Engineer: The target is the bacterial HTH-type transcriptional regulator AdhR.

Target sequence: MNTFYRITDIAQRTGLSAHTLRYYERIGLMDVVARKNGHRVYSDDDVRWLEFVLRLRSTGMSIARMLRYAELRRLGETLESVHGRREMLIEHARHVCEEMAALSGHLSVLNDKIERYTDIESRLNHEKDAQNDHPKLNPTRHS

Starting binder: MDRDRDDRDRDREIIEMLEKILEKLEKQLEKAAKKGHSVAADILKKMIKLMKSLIELFKEPGP

Folding the sequences together gives this model.
């Protein structure tokens, strides 16, 4: 027994526009979606696939690579398909990790600069306070 | 088959590698937050969210 969803349900669920959903079908990122009474009906499998595609996109996979993944998926549960899809995910993970390591390194350098300027600012404020300091602790002297 | 066991072991190894990177990012976030480096902390939060999304791809490798 299959539940099915209309395009507006999917748009609300995913945050995608109906235009984008039709585009995904047109370019082959989604398989041809079934129709009922002239309206698109998405299955639970369609929704699971779409949500996976959106995760690939959110992690930075290009549309071209996602299309290649989709092509492999259409081969079904074959060695070629399963192996190809796994290799694509492993390569993608490695690439994302490399990008994040580089960004983390740049962020470390930036933080070191911020600390240095904070120290300089503190020194300049102490020099300003020393210049403007007054004998508040000695307002009256009794020698 | 041995191939099926080898694939599960490789998936676990990849997830463990990703979680180690995530832990390093979380420690960097803690340091940035303690030092009041709010811009750096915000960037690290986004990187952590991205890493968590990546880990989920391997736990539920999708249809």
């Amino acid at each position: 027994m299959n539940t099915f969803y209309r395009i507006t349900d999917i748009a609300q669920r995913t945050g995608l526009s109906a235009h984008t959903l039709r585009y995904y079908e047109r370019i082959g990122l989604m398989d041809v979606v079934a129709r009922k009474n002239g309206h698109r009906v998405y299955s639970d499998d369609d929704v699971r696939w779409l949500e996976f595609v959106l995760r690939l996109r959110s992690t930075g996979m290009s549309i071209a690579r996602m299309l290649r993944y989709a092509e492999l998926r259409r081969l079904g549960e074959t060695l070629e398909s399963v192996h190809g899809r796994r290799e694509m995910l492993i390569e993608h993970a490695r690439h994302v990790c490399e990008e994040m390591a580089a960004l983390s390194g740049h962020l470390s350098v930036l933080n070191d600069k911020i600390e240095r300027y904070t120290d300089i600012e503190s020194r300049l404020n102490h020099e300003k306070d020393a210049q403007n300091d007054h004998p508040k602790l000695n307002p009256t002297r009794h020698s | 088959m041995d191939r099926d066991r080898d694939d599960r072991d490789r998936d676990r190894e990849i997830i463990e590698m990703l979680e180690k990177i995530l832990e390093k990012l979380e420690k960097q976030l803690e340091k940035a937050a303690k030092k009041g480096h709010s811009v750096a902390a915000d960037i690290l939060k986004k990187m952590i969210k991205l890493m968590k999304s990546l880990i989920e791809l391997f736990k539920e490798p999708g249809p």

Analyst: All structures and binding changes here are computed predictions, not laboratory measurements.

Engineer: The first binder mutant is D7→E + P63→R. What happens?

Analyst: The starting binder has no reliable placement on the target, so neither residue has known contacts. Predicted affinity is essentially unchanged, and the placement stays uncertain. The start remains the working design.

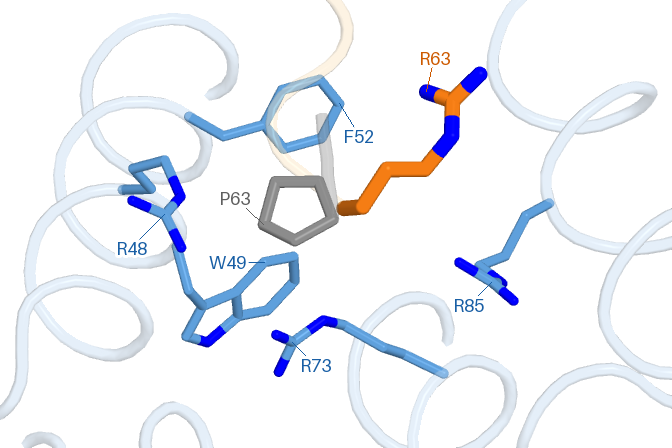
P63→R is shown near target R48, W49 and F52, with the old side chain gray, the new one orange and target residues blue. Dashes in these pictures mark polar contacts in a single prediction; the discussion ignores those that don't recur across predictions.

Engineer: What about L50→I, in the binder's second helix, still with no contacts to go on?

Analyst: It is expected to help and is kept. The binder now has a defined position, with I50 against target T59 and M100. Isoleucine branches closer to the backbone than leucine, which may fit this spot better.

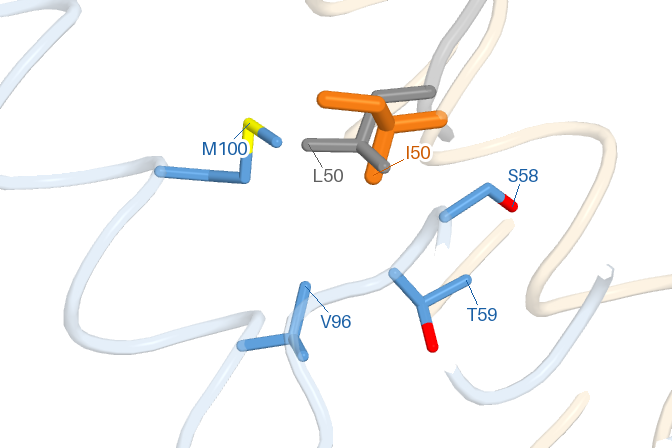
L50→I is shown with target S58, T59, V96 and M100.

Engineer: Next is H37→F + S53→N. In the binder, loop residue H37 touches target N111, and second-helix S53 touches target R55.

Analyst: Predicted affinity increases, and both swaps carry forward. F37 covers target N111, I114 and E115, while N53 keeps R55 and hydrogen-bonds to target S58. Binder P63 loses a backbone hydrogen bond to target R85. Either the broader ring contact or the new polar bond could explain the gain.

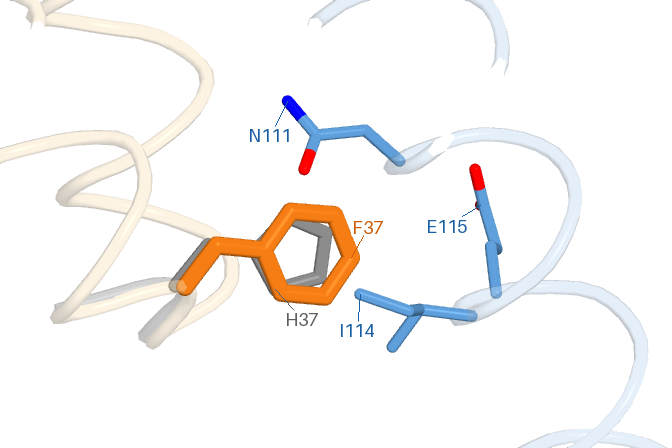
H37→F is shown with target N111, I114 and E115.

Engineer: And I43→V + L57→F? On the second helix, I43 rests on target L107, and L57 on target F52, R55 and L56.

Analyst: The pair is predicted to destabilize the complex greatly and is dropped. V43 hardly reaches L107, F57 adds target T59, and binder E56 loses target R55. Lost nonpolar contact at 43 or crowding at 57 may be responsible.

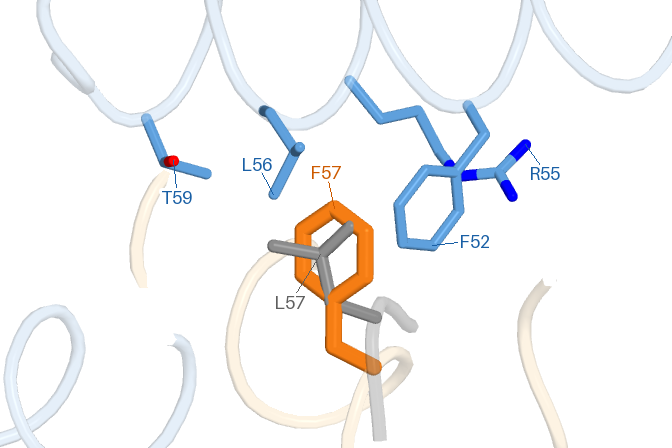
L57→F is shown with target F52, R55, L56 and T59.

Engineer: How does R3→S + F37→M fare? R3, in the first helix, grazes target L79 and H83, and F37 spans target N111, I114 and E115.

Analyst: The predicted effect is negative, so neither stays. S3 has no lasting contact, and M37 retains only N111, although binder M51 gains target M100. A flexible methionine probably covers this patch less well than a flat ring.

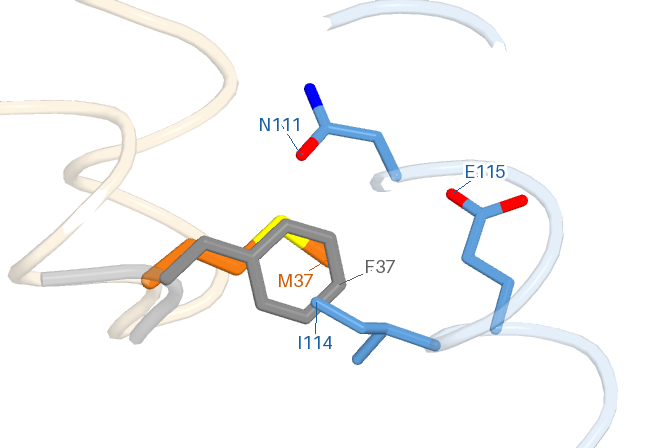
F37→M is shown with target N111, I114 and E115.

Engineer: Then M17→K + A40→S. First-helix M17 brushes target C97, and second-helix A40 brushes target N111.

Analyst: This mutant is predicted to stabilize the complex and becomes the working design. S40 hydrogen-bonds to N111, K17 makes no persistent contact, and binder M51 meets target M100. A small hydroxyl suits the asparagine's amide, though its contribution isn't isolated.

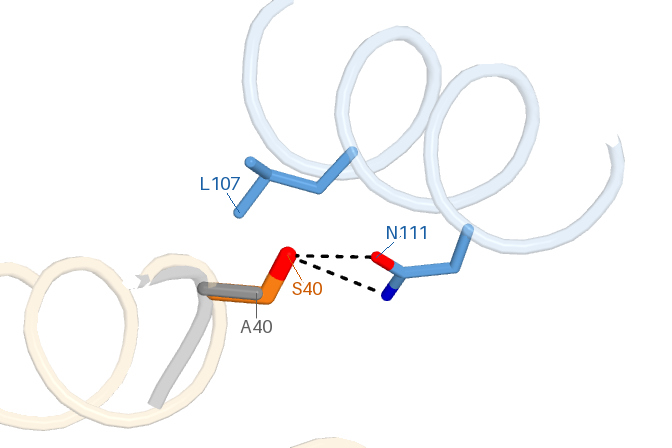
A40→S is shown with target L107 and N111.

Engineer: What of F37→Y + P63→L? F37 still covers its patch, while the terminal P63 lies against target R48, W49 and F52, its backbone bonded to R73.

Analyst: The predicted effect is neutral, and neither is kept. Y37 loses target E115. L63 loses W49 and moves its backbone bonding to target Y69 and R85. Binder E60 and P61 gain contacts, including a salt bridge from E60 to target R48, perhaps offsetting the losses.

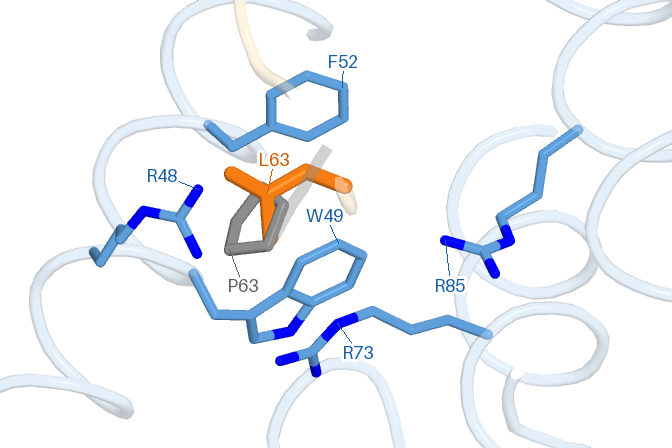
P63→L is shown with target R48, W49, F52, R73 and R85.

Engineer: Next, K35→R + F58→K. First-helix K35 forms a salt bridge with target E115, and second-helix F58 sits on target L89, I90 and A93.

Analyst: Predicted affinity decreases sharply, and the pair is discarded. R35 keeps that bridge, adds one to target D112 and bonds to the backbone of target N111, but K58 only skims I90. Putting a charge on that nonpolar patch likely costs more than the new bonds return.

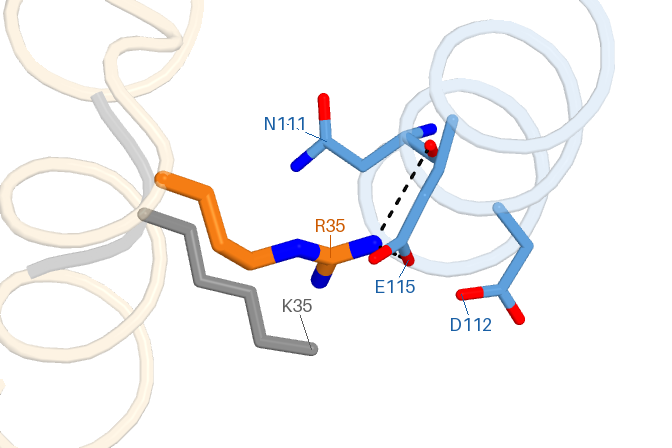
K35→R is shown with target N111, D112 and E115.

Engineer: And M47→W + F58→Y? M47, midway along the second helix, touches target M100, L103 and S104, and F58 has that same nonpolar patch.

Analyst: They are expected to hurt badly and are dropped. The binder no longer has a reliable placement, so no contacts explain the loss. Tryptophan's bulk and tyrosine's hydroxyl are both plausible causes.

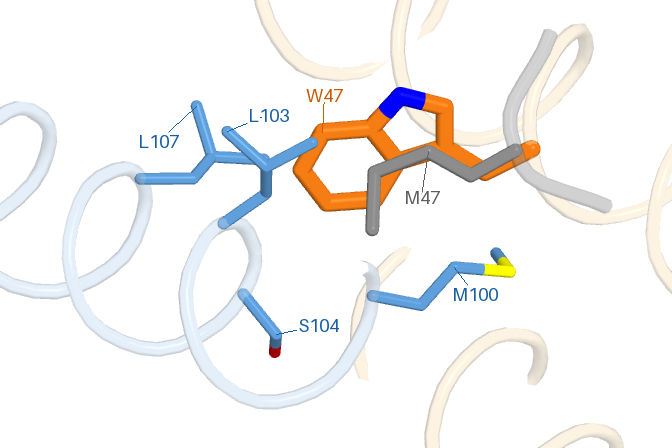
M47→W is shown with target M100, L103, S104 and L107.

Engineer: What about D7→E + L57→M? First-helix D7 lies against target R86, with a salt bridge and a backbone hydrogen bond. L57 touches target F52, R55 and L56.

Analyst: The predicted effect is strongly negative, so the working design stands. E7 scarcely reaches R86. M57 keeps leucine's partners, but binder E56 loses target R55, and P63 loses target R48 and its bond to R73. Either longer side chain might shift how the binder sits.

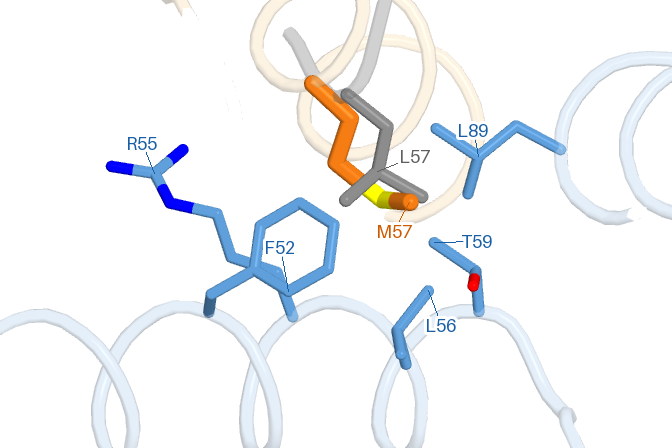
L57→M is shown with target F52, R55, L56, T59 and L89.

Engineer: Now D7→N + E56→I. D7 engages target R86 as before, and second-helix E56 leans on target R55.

Analyst: Together they are expected to help, and both are kept. N7 retains the contact and backbone bond with R86 without the salt bridge, so that charge appears dispensable. I56 still touches R55 and may suit the arginine's hydrocarbon stem, but the contacts don't clearly explain the gain.

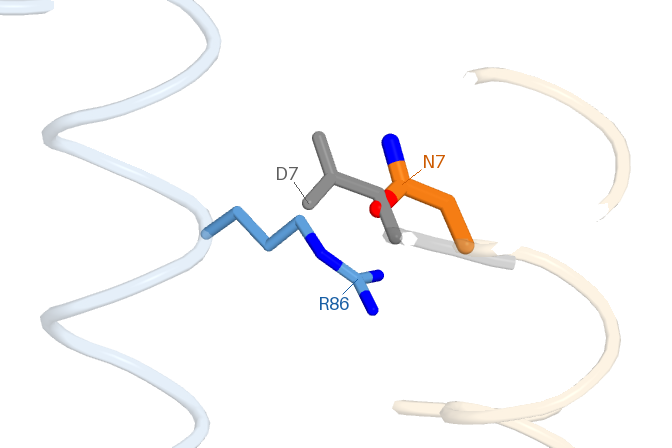
D7→N is shown with target R86.

Engineer: How about L18→A + F58→L? First-helix L18 grazes target C97, and F58 covers target L89, I90 and A93.

Analyst: Predicted affinity increases, making this the working design. A18 still grazes C97, and L58 keeps only A93. Binder I14 moves from target I90 to A93 and R94, and binder K17 reaches C97. Smaller side chains may let the first helix settle closer.

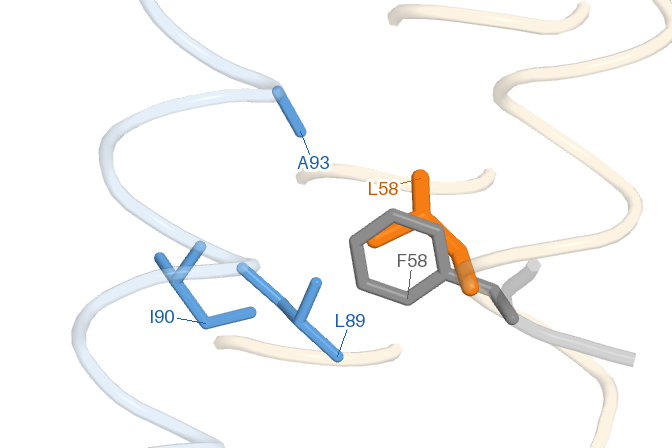
F58→L is shown with target L89, I90 and A93.

Engineer: Then I43→K + L57→I. I43 contacts target L107, and L57 now touches target F52, R55, L56 and T59.

Analyst: Predicted affinity holds about level, and neither is adopted. K43 still meets L107, probably through its carbon chain. I57 trades F52 and T59 for target L89, apparently an even exchange.

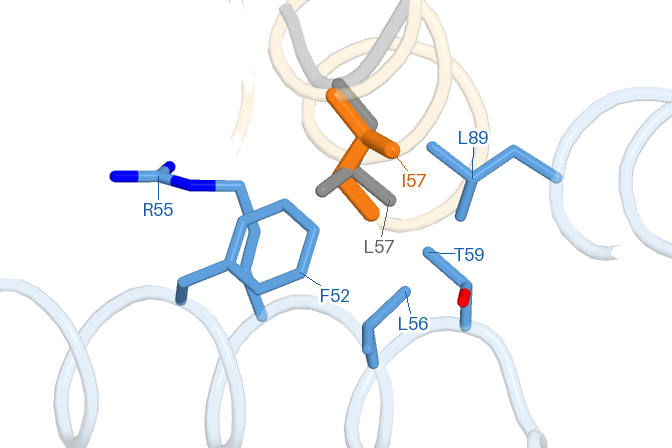
L57→I is shown with target F52, R55, L56, T59 and L89.

Engineer: And I43→K + P63→K, starting from I43 on target L107 and P63 on target R48, W49, F52 and R73?

Analyst: They are expected neither to help nor to hurt, and are left out. K43 keeps L107. K63 retains only F52 while its backbone bonds to target Y69 and R85, and binder N53 loses a hydrogen bond to target R55. The binder's tail seems to have several comparable arrangements.

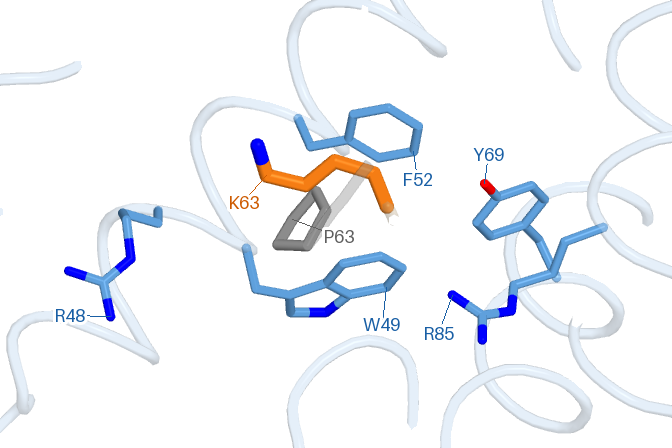
P63→K is shown with target R48, W49, F52, Y69 and R85.

Engineer: Next is K17→I + L58→Y. K17 touches target C97, and L58 touches target A93.

Analyst: This is predicted to destabilize the complex and is dropped. I17 keeps C97, and Y58 covers target L89, I90 and A93, hydrogen-bonding to the backbone of the first two. However, binder L57 loses target T59, and P63 loses target R48 and R73. Accommodating the ring may disturb its neighbours.

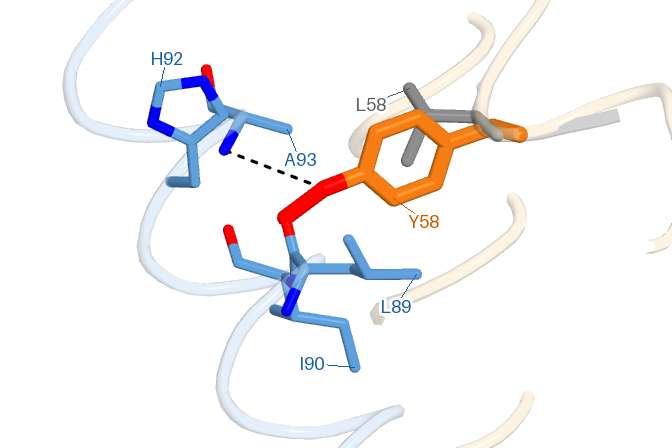
L58→Y is shown with target L89, I90, H92 and A93.

Engineer: What of E19→K + L57→I? First-helix E19 has no regular partner, and L57 touches target F52, R55, L56 and T59.

Analyst: There is little change in predicted affinity, so the working design stays. K19 also finds no partner, and I57 exchanges T59 for target L89. Similar size and chemistry probably make isoleucine acceptable.

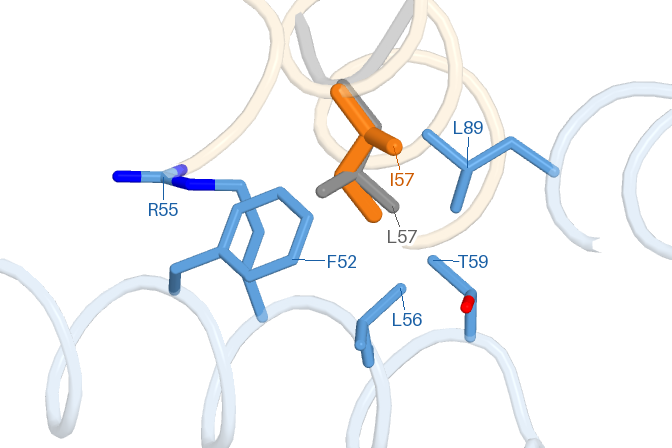
L57→I is shown among target F52, R55, L56, T59 and L89.

Engineer: And D11→V alone? D11, in the first helix, only skims target R86 and I90.

Analyst: The predicted effect is negligible, and it isn't kept. V11 and binder R10 settle against I90, while P63 loses target R48 and shifts its backbone bond from target R73 to R85. Gains and losses may cancel.

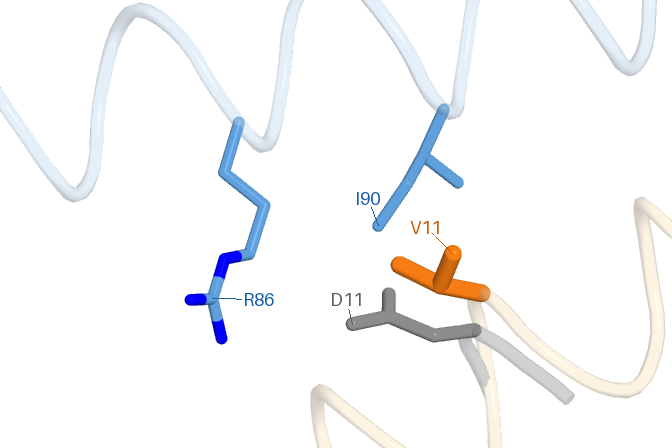
D11→V is shown with target R86 and I90.

Engineer: How does R3→N + K35→A fare? R3 has no lasting contact now, and K35 lies against target E115 in a salt bridge.

Analyst: Predicted affinity is about the same, and neither carries forward. Neither new residue holds on to the target. The lost bridge seems to contribute little, as is common for charges exposed to water.

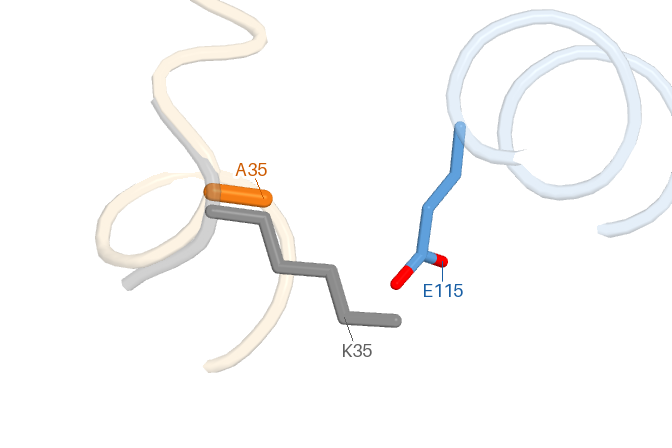
K35→A is shown with target E115.

Engineer: What about D11→V + L57→I, with D11 skimming target R86 and I90, and L57 on target F52, R55, L56 and T59?

Analyst: The predicted effect is neutral, leaving the working design in place. V11 and binder R10 meet I90, I57 trades T59 for target L89, and P63 loses target R48. Since D11→V alone is also neutral, isoleucine appears interchangeable with leucine at 57.

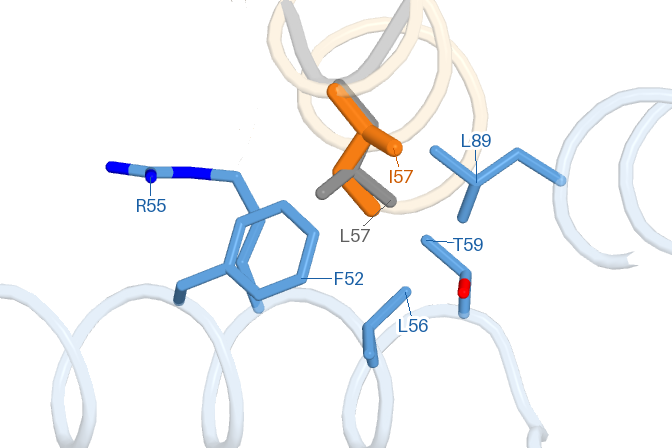
L57→I is shown beside target F52, R55, L56, T59 and L89.

Engineer: Which design is best overall?

Analyst: The one carrying D7→N + M17→K + L18→A + H37→F + A40→S + L50→I + S53→N + E56→I + F58→L, with predicted affinity far above the start.

Its sequence: MDRDRDNRDRDREIIEKAEKILEKLEKQLEKAAKKGFSVSADILKKMIKIMKNLIILLKEPGP

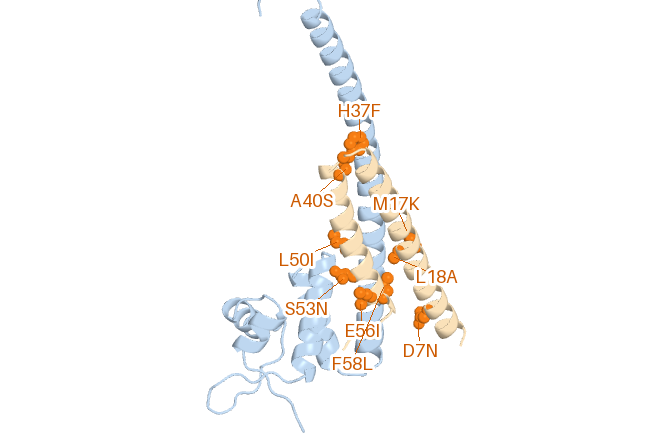
The final complex shows the target in pale blue and the binder in pale orange, with side chains that differ from the start as orange spheres.

Engineer: So what does this target want from a binder?

Analyst: The predictions favor a stripe of medium-sized nonpolar side chains on the binder's second helix: L44 on target L107, M47 on target M100, L103 and S104, I50 and M51 on target M100, L54 and L58 on target A93, and leucine or isoleucine at 57 by target R55 and L56. Only I50 has a gain traced to a single swap.

Around that stripe, they favor an aromatic ring at binder 37 against target N111 and I114, and small hydrogen-bonding residues at 40 and 53, facing target N111 and S58. The first helix adds support through N7 on target R86, I14 on target A93 and R94, and K17 on target C97. Binder positions 11, 19, 35 and 63 appear tolerant, and 43 accepts lysine.

The predictions argue against methionine at binder 37, lysine or tyrosine at 58, phenylalanine or methionine at 57, tryptophan at 47, valine at 43 and glutamate at 7, though each comes paired with another swap. Extra contacts at one position are a poor guide when neighbouring residues lose theirs.